Designing an antibody Fv against Cmr5

The target is the CRISPR type III-B/RAMP module-associated protein Cmr5.

Target sequence: MSKLAELFENEAIKDFGKALRRALRIGEDYSSLVELEYVESKEQFVEAIKRFLRRYETLAKKGYKGKPLTRPKETSLVELMRLVDEYGVKLVRSALISYTLVKGGEENE

Starting heavy and light chains, each numbered sequentially: VH: EVQLVESGGGLIQPGGSLRLSCSASEFTLSDYYMTWVRQAPGKGLEWVSIILNEKYTAYADSVKGRFSISRDDSRNTLYLQMNSLRAEDTAVYYCARGKQSDSTAFWSRSLDIWGQGTMVTVSS VL: QSALTQPPSASGSPGQSVTISCTGTRSDDWDDGYVSWYQQHPGKAPKLIISEDNVRPSGVPARFSGSKSGNRASLTVSGLQTEDEADYYCSSYNVFTLQIVFGTGTKVTVL

The two are predicted to dock like this:
Amino acid sequence: MSKLAELFENEAIKDFGKALRRALRIGEDYSSLVELEYVESKEQFVEAIKRFLRRYETLAKKGYKGKPLTRPKETSLVELMRLVDEYGVKLVRSALISYTLVKGGEENE
Amino acid sequence: EVQLVESGGGLIQPGGSLRLSCSASEFTLSDYYMTWVRQAPGKGLEWVSIILNEKYTAYADSVKGRFSISRDDSRNTLYLQMNSLRAEDTAVYYCARGKQSDSTAFWSRSLDIWGQGTMVTVSS
Amino acid sequence: QSALTQPPSASGSPGQSVTISCTGTRSDDWDDGYVSWYQQHPGKAPKLIISEDNVRPSGVPARFSGSKSGNRASLTVSGLQTEDEADYYCSSYNVFTLQIVFGTGTKVTVL
């Protein structure tokens, strides 16, 4: 199994990919994907995720169709950072972006 | 009443080991992120460790590699295993309850329930 | 991770207001996440008095208020009473390292 295929099966990639998808579809948050596309270091990745989570918190509190948006789990963030250490930032960002753009019809539609 | 009670403190020589316990009453400990915080005599509060679940724990740099946080769900009890103790580990150790594990706010780690503490003294 | 900086002491007369500052080390806006405030009387465990910058838990008197702007948080105790004499600590959390950081502490004296 390729490293990218392994990442697509990881629960943290799925959790953040779904959150990024909700932010894109509901909040029109294109900036988070653009920022992720250009990260090249762990430090840049951390900063991109910080900005995403800040924007997402505001959106999640507002909610959609009367319900708060599902937030990524804190344990998924811990795992995401481990994946960056193991696979490198470029492969992890590619998995997140690909999951966000390719997978459809997920939670909090 | 919701309550945390620490035990297991005492006097120990440098290099020794000690295990602290924190018993929870009237709530399920595994539903919450749990922490240890210590306070040296006359000093401020210092965070020691957090457990989110059995897989994810974190430690202050000053104790990393020497201390281990764990819990026993069947006894509703949190533990802190302290090895290779040093004089600077002398403190009152508090366990404290954080937010529920499915909480919606990442940035917050409010500790809403504290035990009364147990004293650990590391001295020759 | 560095401790959050607080003044070592503050004082006021009964009925006056006291404001305690809490600042992070030199950083961008994430080192300052949400800030919590704790009160500790001598010989007792800390008690949470402000969560998420400005939220008062049930049972905390309305004279306690919190605010935050940038890397600086403030706790204000208005209508100061003798039982407010205690040590006060701020705290923040880094979600990327799971580390909690406490402030250096402020002793409030009621004159």

All structures and binding effects described here are predicted by computer, and none has been measured in a laboratory.

Q: What do heavy Y56V, light Y34G and light L98D do to the starting design?

A: They are predicted to diminish binding severely, and are discarded. Heavy Y56 in CDR-H2 originally rests against target T75, V78 and E79, hydrogen bonding to the last. Light L98 in CDR-L3 also covers V78, while light Y34 in CDR-L1 grazes target E57 and K61. The variant cannot be placed reliably, so its contacts are unknown. Shrinking one partner of the nonpolar V78 and charging another is a plausible cause.

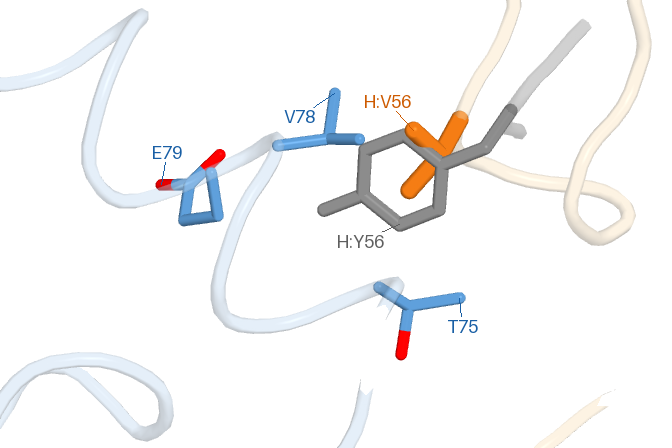
Heavy Y56V, with the old side chain in gray, the new one in orange, and target T75, V78 and E79 in blue. Only one of the repeated predictions is pictured each time, with dashes for its possible hydrogen bonds; some don't hold up in repeat predictions, and the text doesn't count them.

Q: What about heavy W107Y with light V95A?

A: Predicted binding is greatly improved, and this becomes the working design. In CDR-H3, the tryptophan leaned on target L53. The tyrosine instead lies against target E74 and L77 and hydrogen bonds to the backbone of P72, in a target loop. In CDR-L3, alanine only brushes E74 and L77, where valine had packed, which may make room for the tyrosine.

The binder also shifts. Heavy Y33, A105 and F106 gain contact with target E74, E57 and R54 respectively, while F106 leaves target L53 and P72, and heavy K99 loses its salt bridge to E74. Neither substitution can take sole credit.

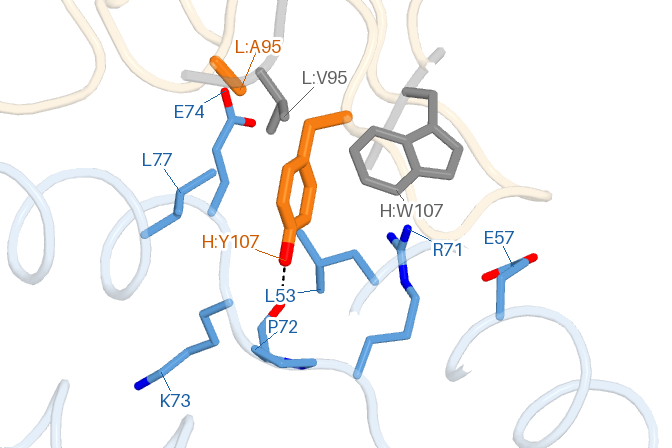
Heavy W107Y and light V95A with target L53, E57, R71, P72, K73, E74 and L77.

Q: How does the working design respond to heavy K55N and light Y93K?

A: The pair is predicted to be strongly deleterious and is dropped. In CDR-H2, asparagine gives up a salt bridge to target E79, though it also removes a positive charge near target R82. In CDR-L3, light Y93 both packs against and hydrogen bonds to target E74, and lysine replaces this with a salt bridge. An opposite charge may be a poor substitute for a well-placed ring and hydroxyl.

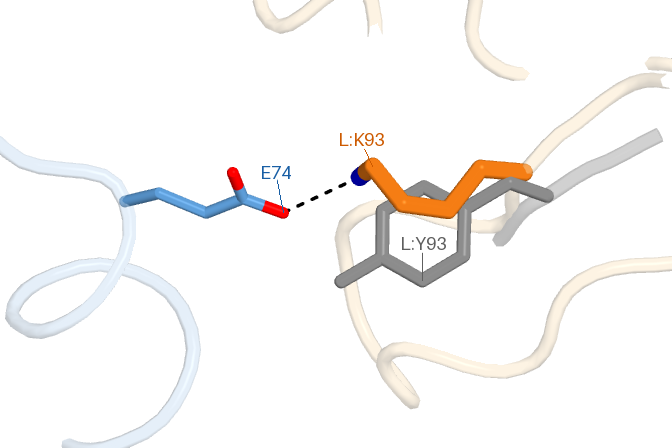
Light Y93K beside target E74.

Q: What does light D29N do on its own?

A: Predicted binding is reduced, so the aspartate stays. This CDR-L1 residue only skims target K50, whereas asparagine forms a hydrogen bond with it. The contacts alone do not explain the loss, but a negative charge can attract lysine at a distance, and that may be worth more than the new bond.

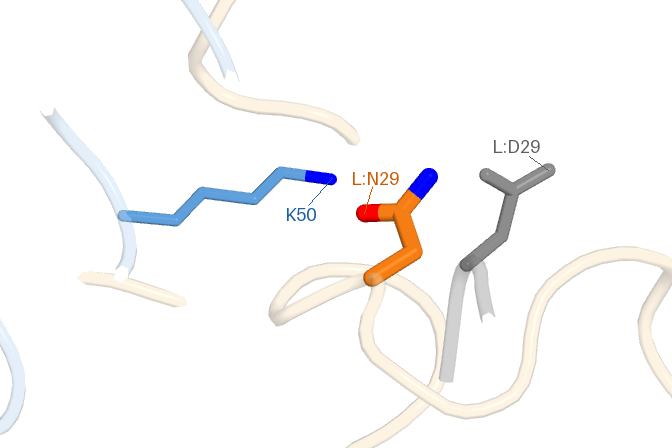
Light D29N beside target K50.

Q: What follows from heavy N53D, Y56T and Q100E?

A: The variant is inferior by the score and is set aside. In CDR-H2, position 53 grazes target T75 either way, while threonine at 56 holds target V78 but lets go of T75 and E79. Heavy K55 loses its E79 salt bridge too. The new CDR-H3 glutamate only just reaches target R71. Heavy Y33 and L52 gain contacts around target E74, apparently too little to offset the thinner coverage of the helix.

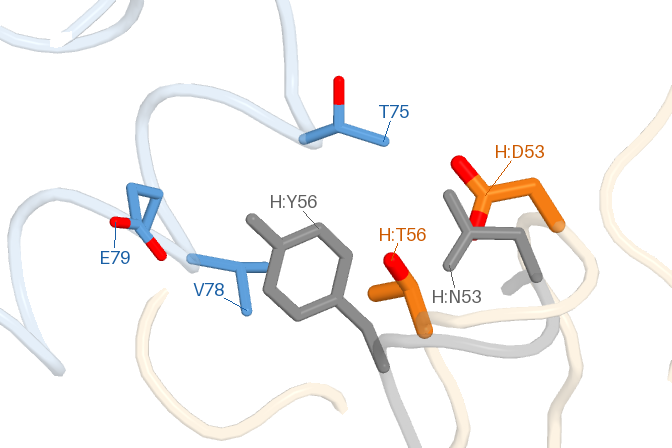
Heavy Y56T and N53D with target T75, V78 and E79.

Q: And if heavy Y56T comes with heavy F106L and R109H?

A: This combination is predicted to diminish binding, leaving the working design as it is. Threonine again retains only target V78, and the bridge from heavy K55 to target E79 goes. In CDR-H3, leucine at 106 trades target R54 for K50 and L53. Histidine at 109, shorter than arginine and usually uncharged, loses the salt bridge to target E74. Added contacts with target R71 and P72 do not appear to compensate.

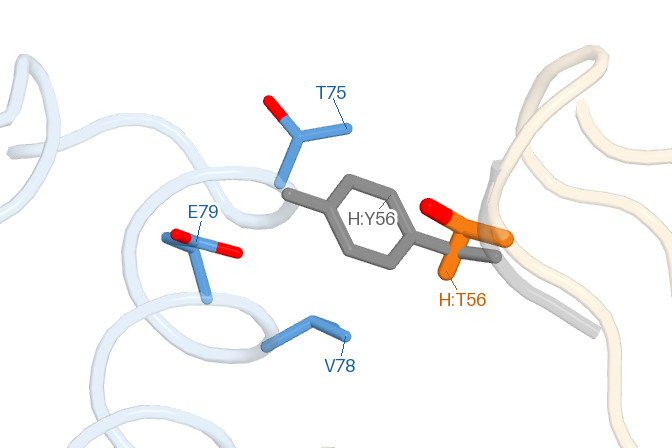
Heavy Y56T with target T75, V78 and E79.

Q: How do heavy Y107V and R109K fare?

A: They are predicted to be deleterious and are not kept. Lysine preserves the salt bridge to target E74, but valine has no lasting contact, giving up tyrosine's hydrogen bond to target P72 and its packing against E74 and L77. That makes position 107 the likelier cause, although the two substitutions are not separated.

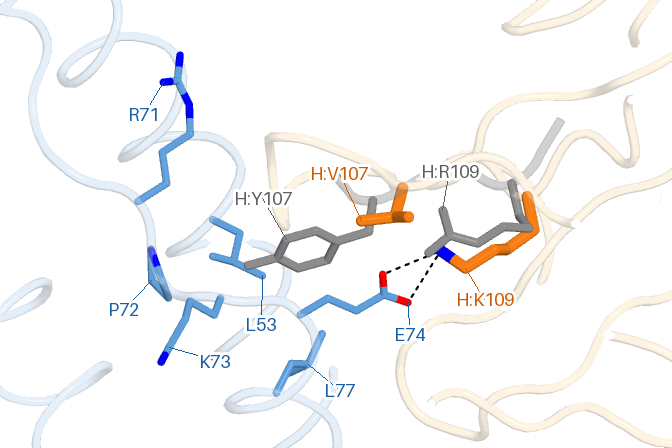
Heavy Y107V and R109K with target L53, R71, P72, K73, E74 and L77.

Q: What is the effect of heavy Y33K, heavy T104I and light F96Y?

A: Predicted binding is sharply reduced, and the variant is rejected. Lysine in CDR-H1 swaps packing against target E74 for a salt bridge. Isoleucine in CDR-H3 loses a backbone hydrogen bond to target E57, and heavy F106 leaves target R54. In CDR-L3, tyrosine touches the same target residues as phenylalanine: V46, I49, K50, L77 and M81. This patch is mostly hydrophobic, so burying a hydroxyl there could be costly even with the contacts preserved.

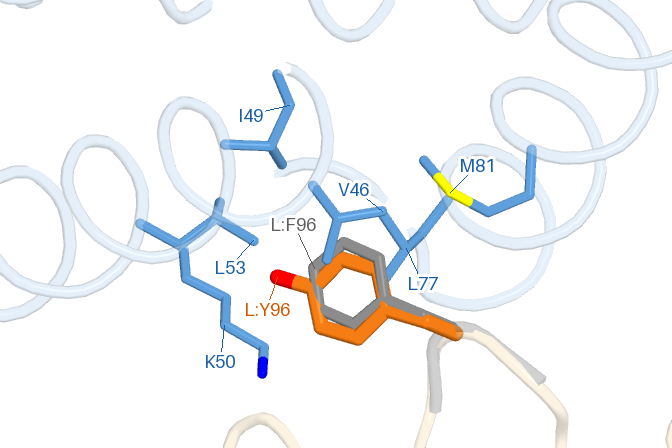
Light F96Y with target V46, I49, K50, L53, L77 and M81.

Q: What happens with heavy A58N, Q100E and T104S?

A: These are predicted to boost binding, and all three join the working design. Position 58 in CDR-H2 has no stable target contact before or after. Glutamate at 100 sits near target E74, which would ordinarily be unfavorable. With serine at 104, the backbone hydrogen bond moves from target E57 to R71. Elsewhere, heavy Y33 gains a hydrogen bond to E74, heavy L52 meets target V78, and heavy F106 meets target L53. The benefit may come from how CDR-H3 settles as a whole.

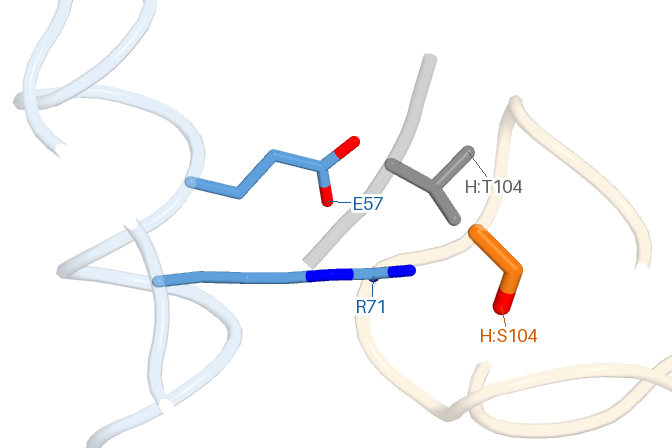
Heavy T104S with target E57 and R71.

Q: What does heavy Y33L do by itself?

A: It is predicted to be beneficial and is carried forward. Tyrosine packed against and hydrogen bonded to target E74, while leucine makes no persistent contact. Heavy L52 moves from target V78 onto E74 and T75, and light D32 stops packing against target K50. The reason for the gain is unclear. Perhaps E74, which already has polar partners, is less crowded without the ring.

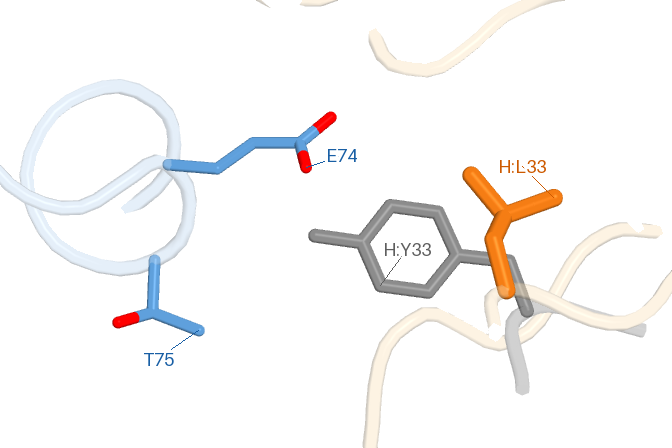
Heavy Y33L with target E74 and T75.

Q: How about light A95Y alone?

A: It is far inferior by the score, so alanine remains. Alanine sits at the edge of contact with target E74, L77 and V78. Tyrosine packs against L77, and heavy S104 gains a hydrogen bond to target K61. These additions do not account for the loss, but a large ring may compete with heavy Y107 for the space around L77.

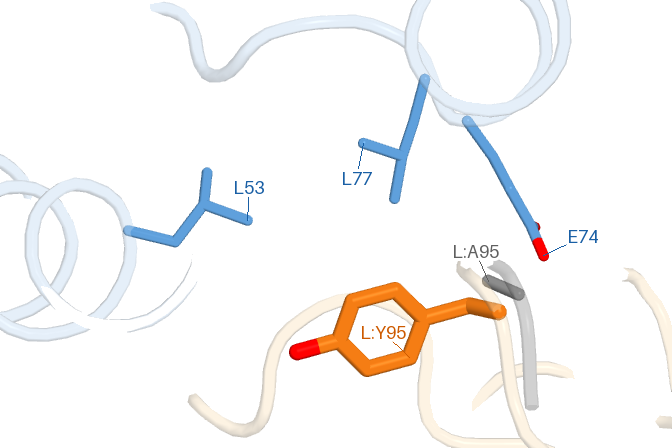
Light A95Y with target L53, E74 and L77.

Q: What comes of pairing heavy S104E with light F96V?

A: The pair is predicted to diminish binding greatly and is discarded. Glutamate loses the backbone hydrogen bond to target R71, and heavy Y107 slips off target K73. Valine still touches target V46, K50, L77 and M81 but no longer reaches I49, suggesting that it underfills the hydrophobic patch. New polar contacts, including a salt bridge from light D32 to K50, do not rescue the variant.

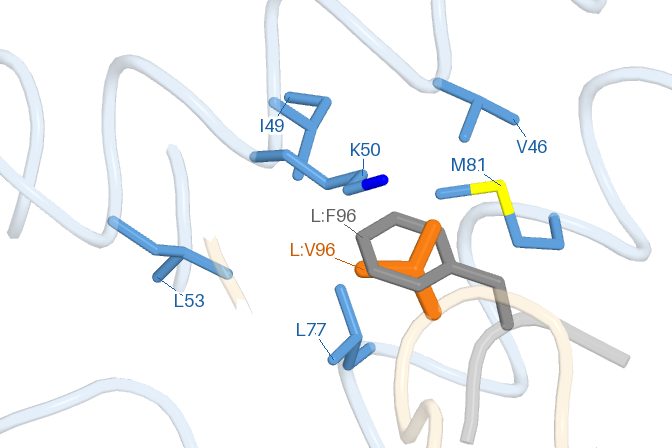
Light F96V with target V46, I49, K50, L53, L77 and M81.

Q: Where do heavy Y56M and A105L lead?

A: Predicted binding is essentially unchanged, and the working design stays. Methionine loses tyrosine's hydrogen bond but still spans target T75, V78 and E79. In CDR-H3, leucine packs against target R54 in place of alanine's packing and backbone hydrogen bond with target E57. Light Y93 also loses its packing against target E74. Set beside the threonine variants, this suggests that reach at heavy 56 matters more than the hydrogen bond.

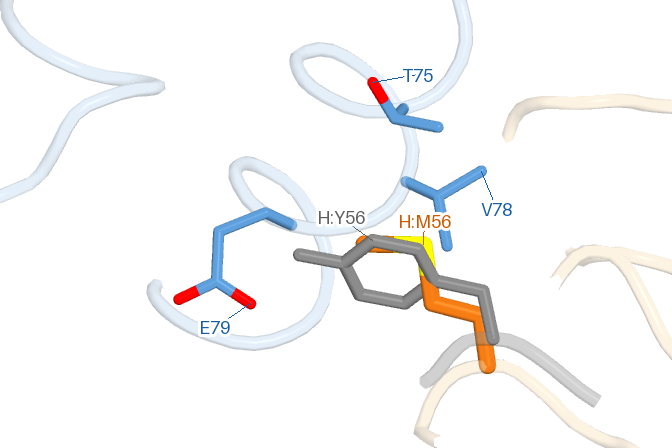
Heavy Y56M with target T75, V78 and E79.

Q: What do heavy R109N and light D31K do together?

A: They are predicted to be highly deleterious, and neither is kept. Light 31 in CDR-L1 has no regular target contact in either form, while asparagine at heavy 109 loses the salt bridge to target E74. The binder repositions, and heavy K99 and S103 take up E74, but heavy Y107 loses its bond to target P72 and heavy Y56 leaves target T75. The arginine may therefore help hold the wider interface in place.

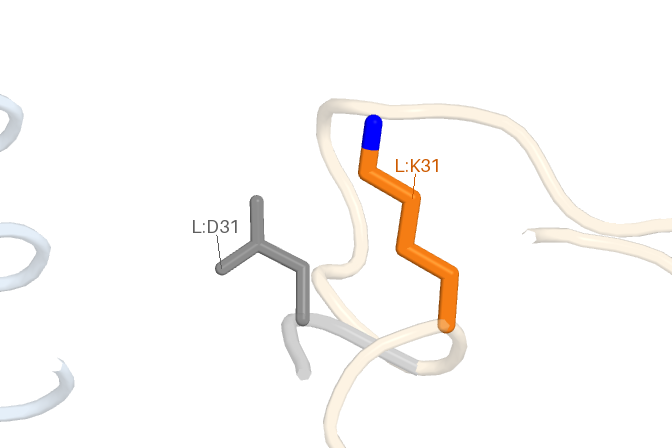
Light D31K, with the old binder overlaid on the new pose and no target residue near enough to draw.

Q: How does a variant with heavy Y56K, heavy Y107F and light A95L compare?

A: It is much inferior by the score and is dropped. Lysine forms a salt bridge with target E79, but loses T75 and approaches the positive target R82. Phenylalanine, lacking the hydroxyl, makes no bond to target P72 and moves from that loop to target K50 and L53. Leucine at light 95 now packs against target E74 and L77. This resembles the starting arrangement and supports the idea that heavy 107 and light 95 share limited space.

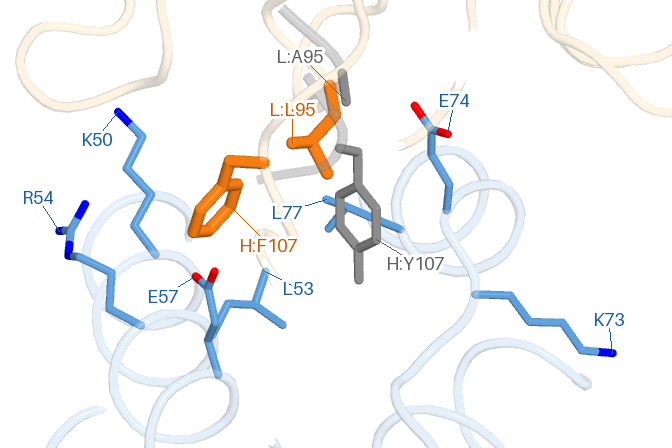
Heavy Y107F and light A95L with target K50, L53, R54, E57, K73, E74 and L77.

Q: What results from heavy S104P and F106L?

A: The pair is predicted to be about neutral and is not adopted. Proline keeps the backbone hydrogen bond to target R71, which needs no serine hydroxyl. Leucine gives up phenylalanine's packing against target K50 and L53 and merely brushes target E57 and R71. The ring at 106 seems dispensable here, unless proline offsets its loss.

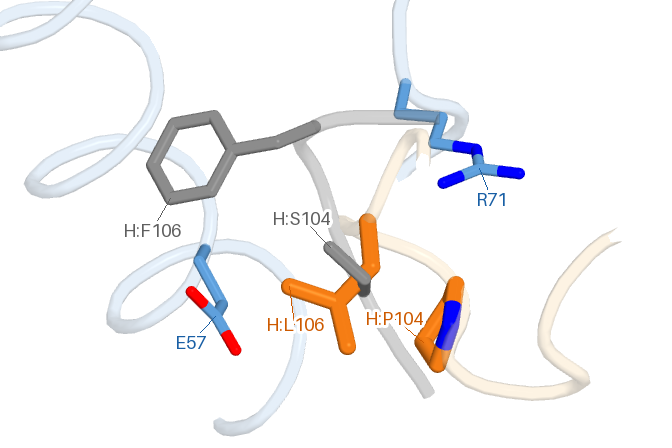
Heavy F106L and S104P with target E57 and R71, the old binder overlaid on the new pose.

The best design overall carries heavy Y33L, A58N, Q100E, T104S and W107Y, plus light V95A. Its predicted binding is greatly improved over the start, and its interface is modelled with confidence.

Final sequences: VH: EVQLVESGGGLIQPGGSLRLSCSASEFTLSDYLMTWVRQAPGKGLEWVSIILNEKYTNYADSVKGRFSISRDDSRNTLYLQMNSLRAEDTAVYYCARGKESDSSAFYSRSLDIWGQGTMVTVSS VL: QSALTQPPSASGSPGQSVTISCTGTRSDDWDDGYVSWYQQHPGKAPKLIISEDNVRPSGVPARFSGSKSGNRASLTVSGLQTEDEADYYCSSYNAFTLQIVFGTGTKVTVL

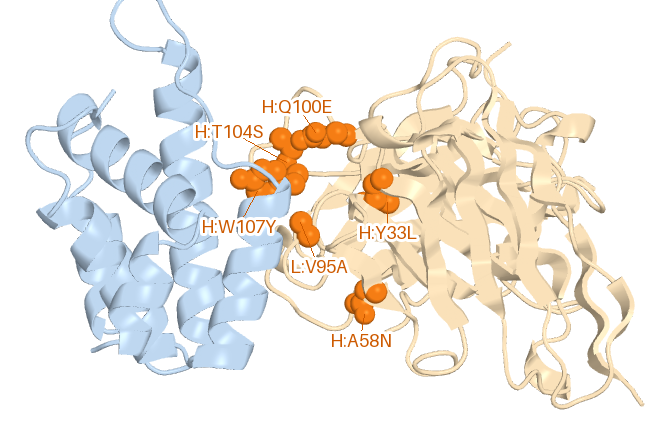
The final complex, with the target in pale blue, the binder in pale orange, and side chains that differ from the start as orange spheres.

So what does Cmr5 want from a binder? The predictions favor tyrosine at heavy 107, lying along target R71 through E74 and L77 and hydrogen bonding to the P72 backbone, together with a small residue at light 95. They favor phenylalanine at light 96 for the hydrophobic patch around target V46, I49, L77 and M81. Heavy 56 appears to need a long, uncharged side chain, such as tyrosine or methionine, across target T75, V78 and E79, with light L98 also covering V78. Target E74 is best served by heavy R109 and light Y93, with heavy L52 packed alongside and leucine preferred to tyrosine at heavy 33. Heavy 104 accepts serine or proline, both keeping the backbone bond to target R71, and heavy 105 and 106 look adaptable.

The clearest things to avoid, each tested alone, are tyrosine at light 95 and asparagine in place of light D29. Combined variants also argue against shortening heavy 56 or 107, replacing heavy R109, and making light 96 smaller or more polar. Finally, the predictions do not favor trading a packed tyrosine for a lysine salt bridge: every variant that does so at target E74 or E79 has much weaker predicted binding.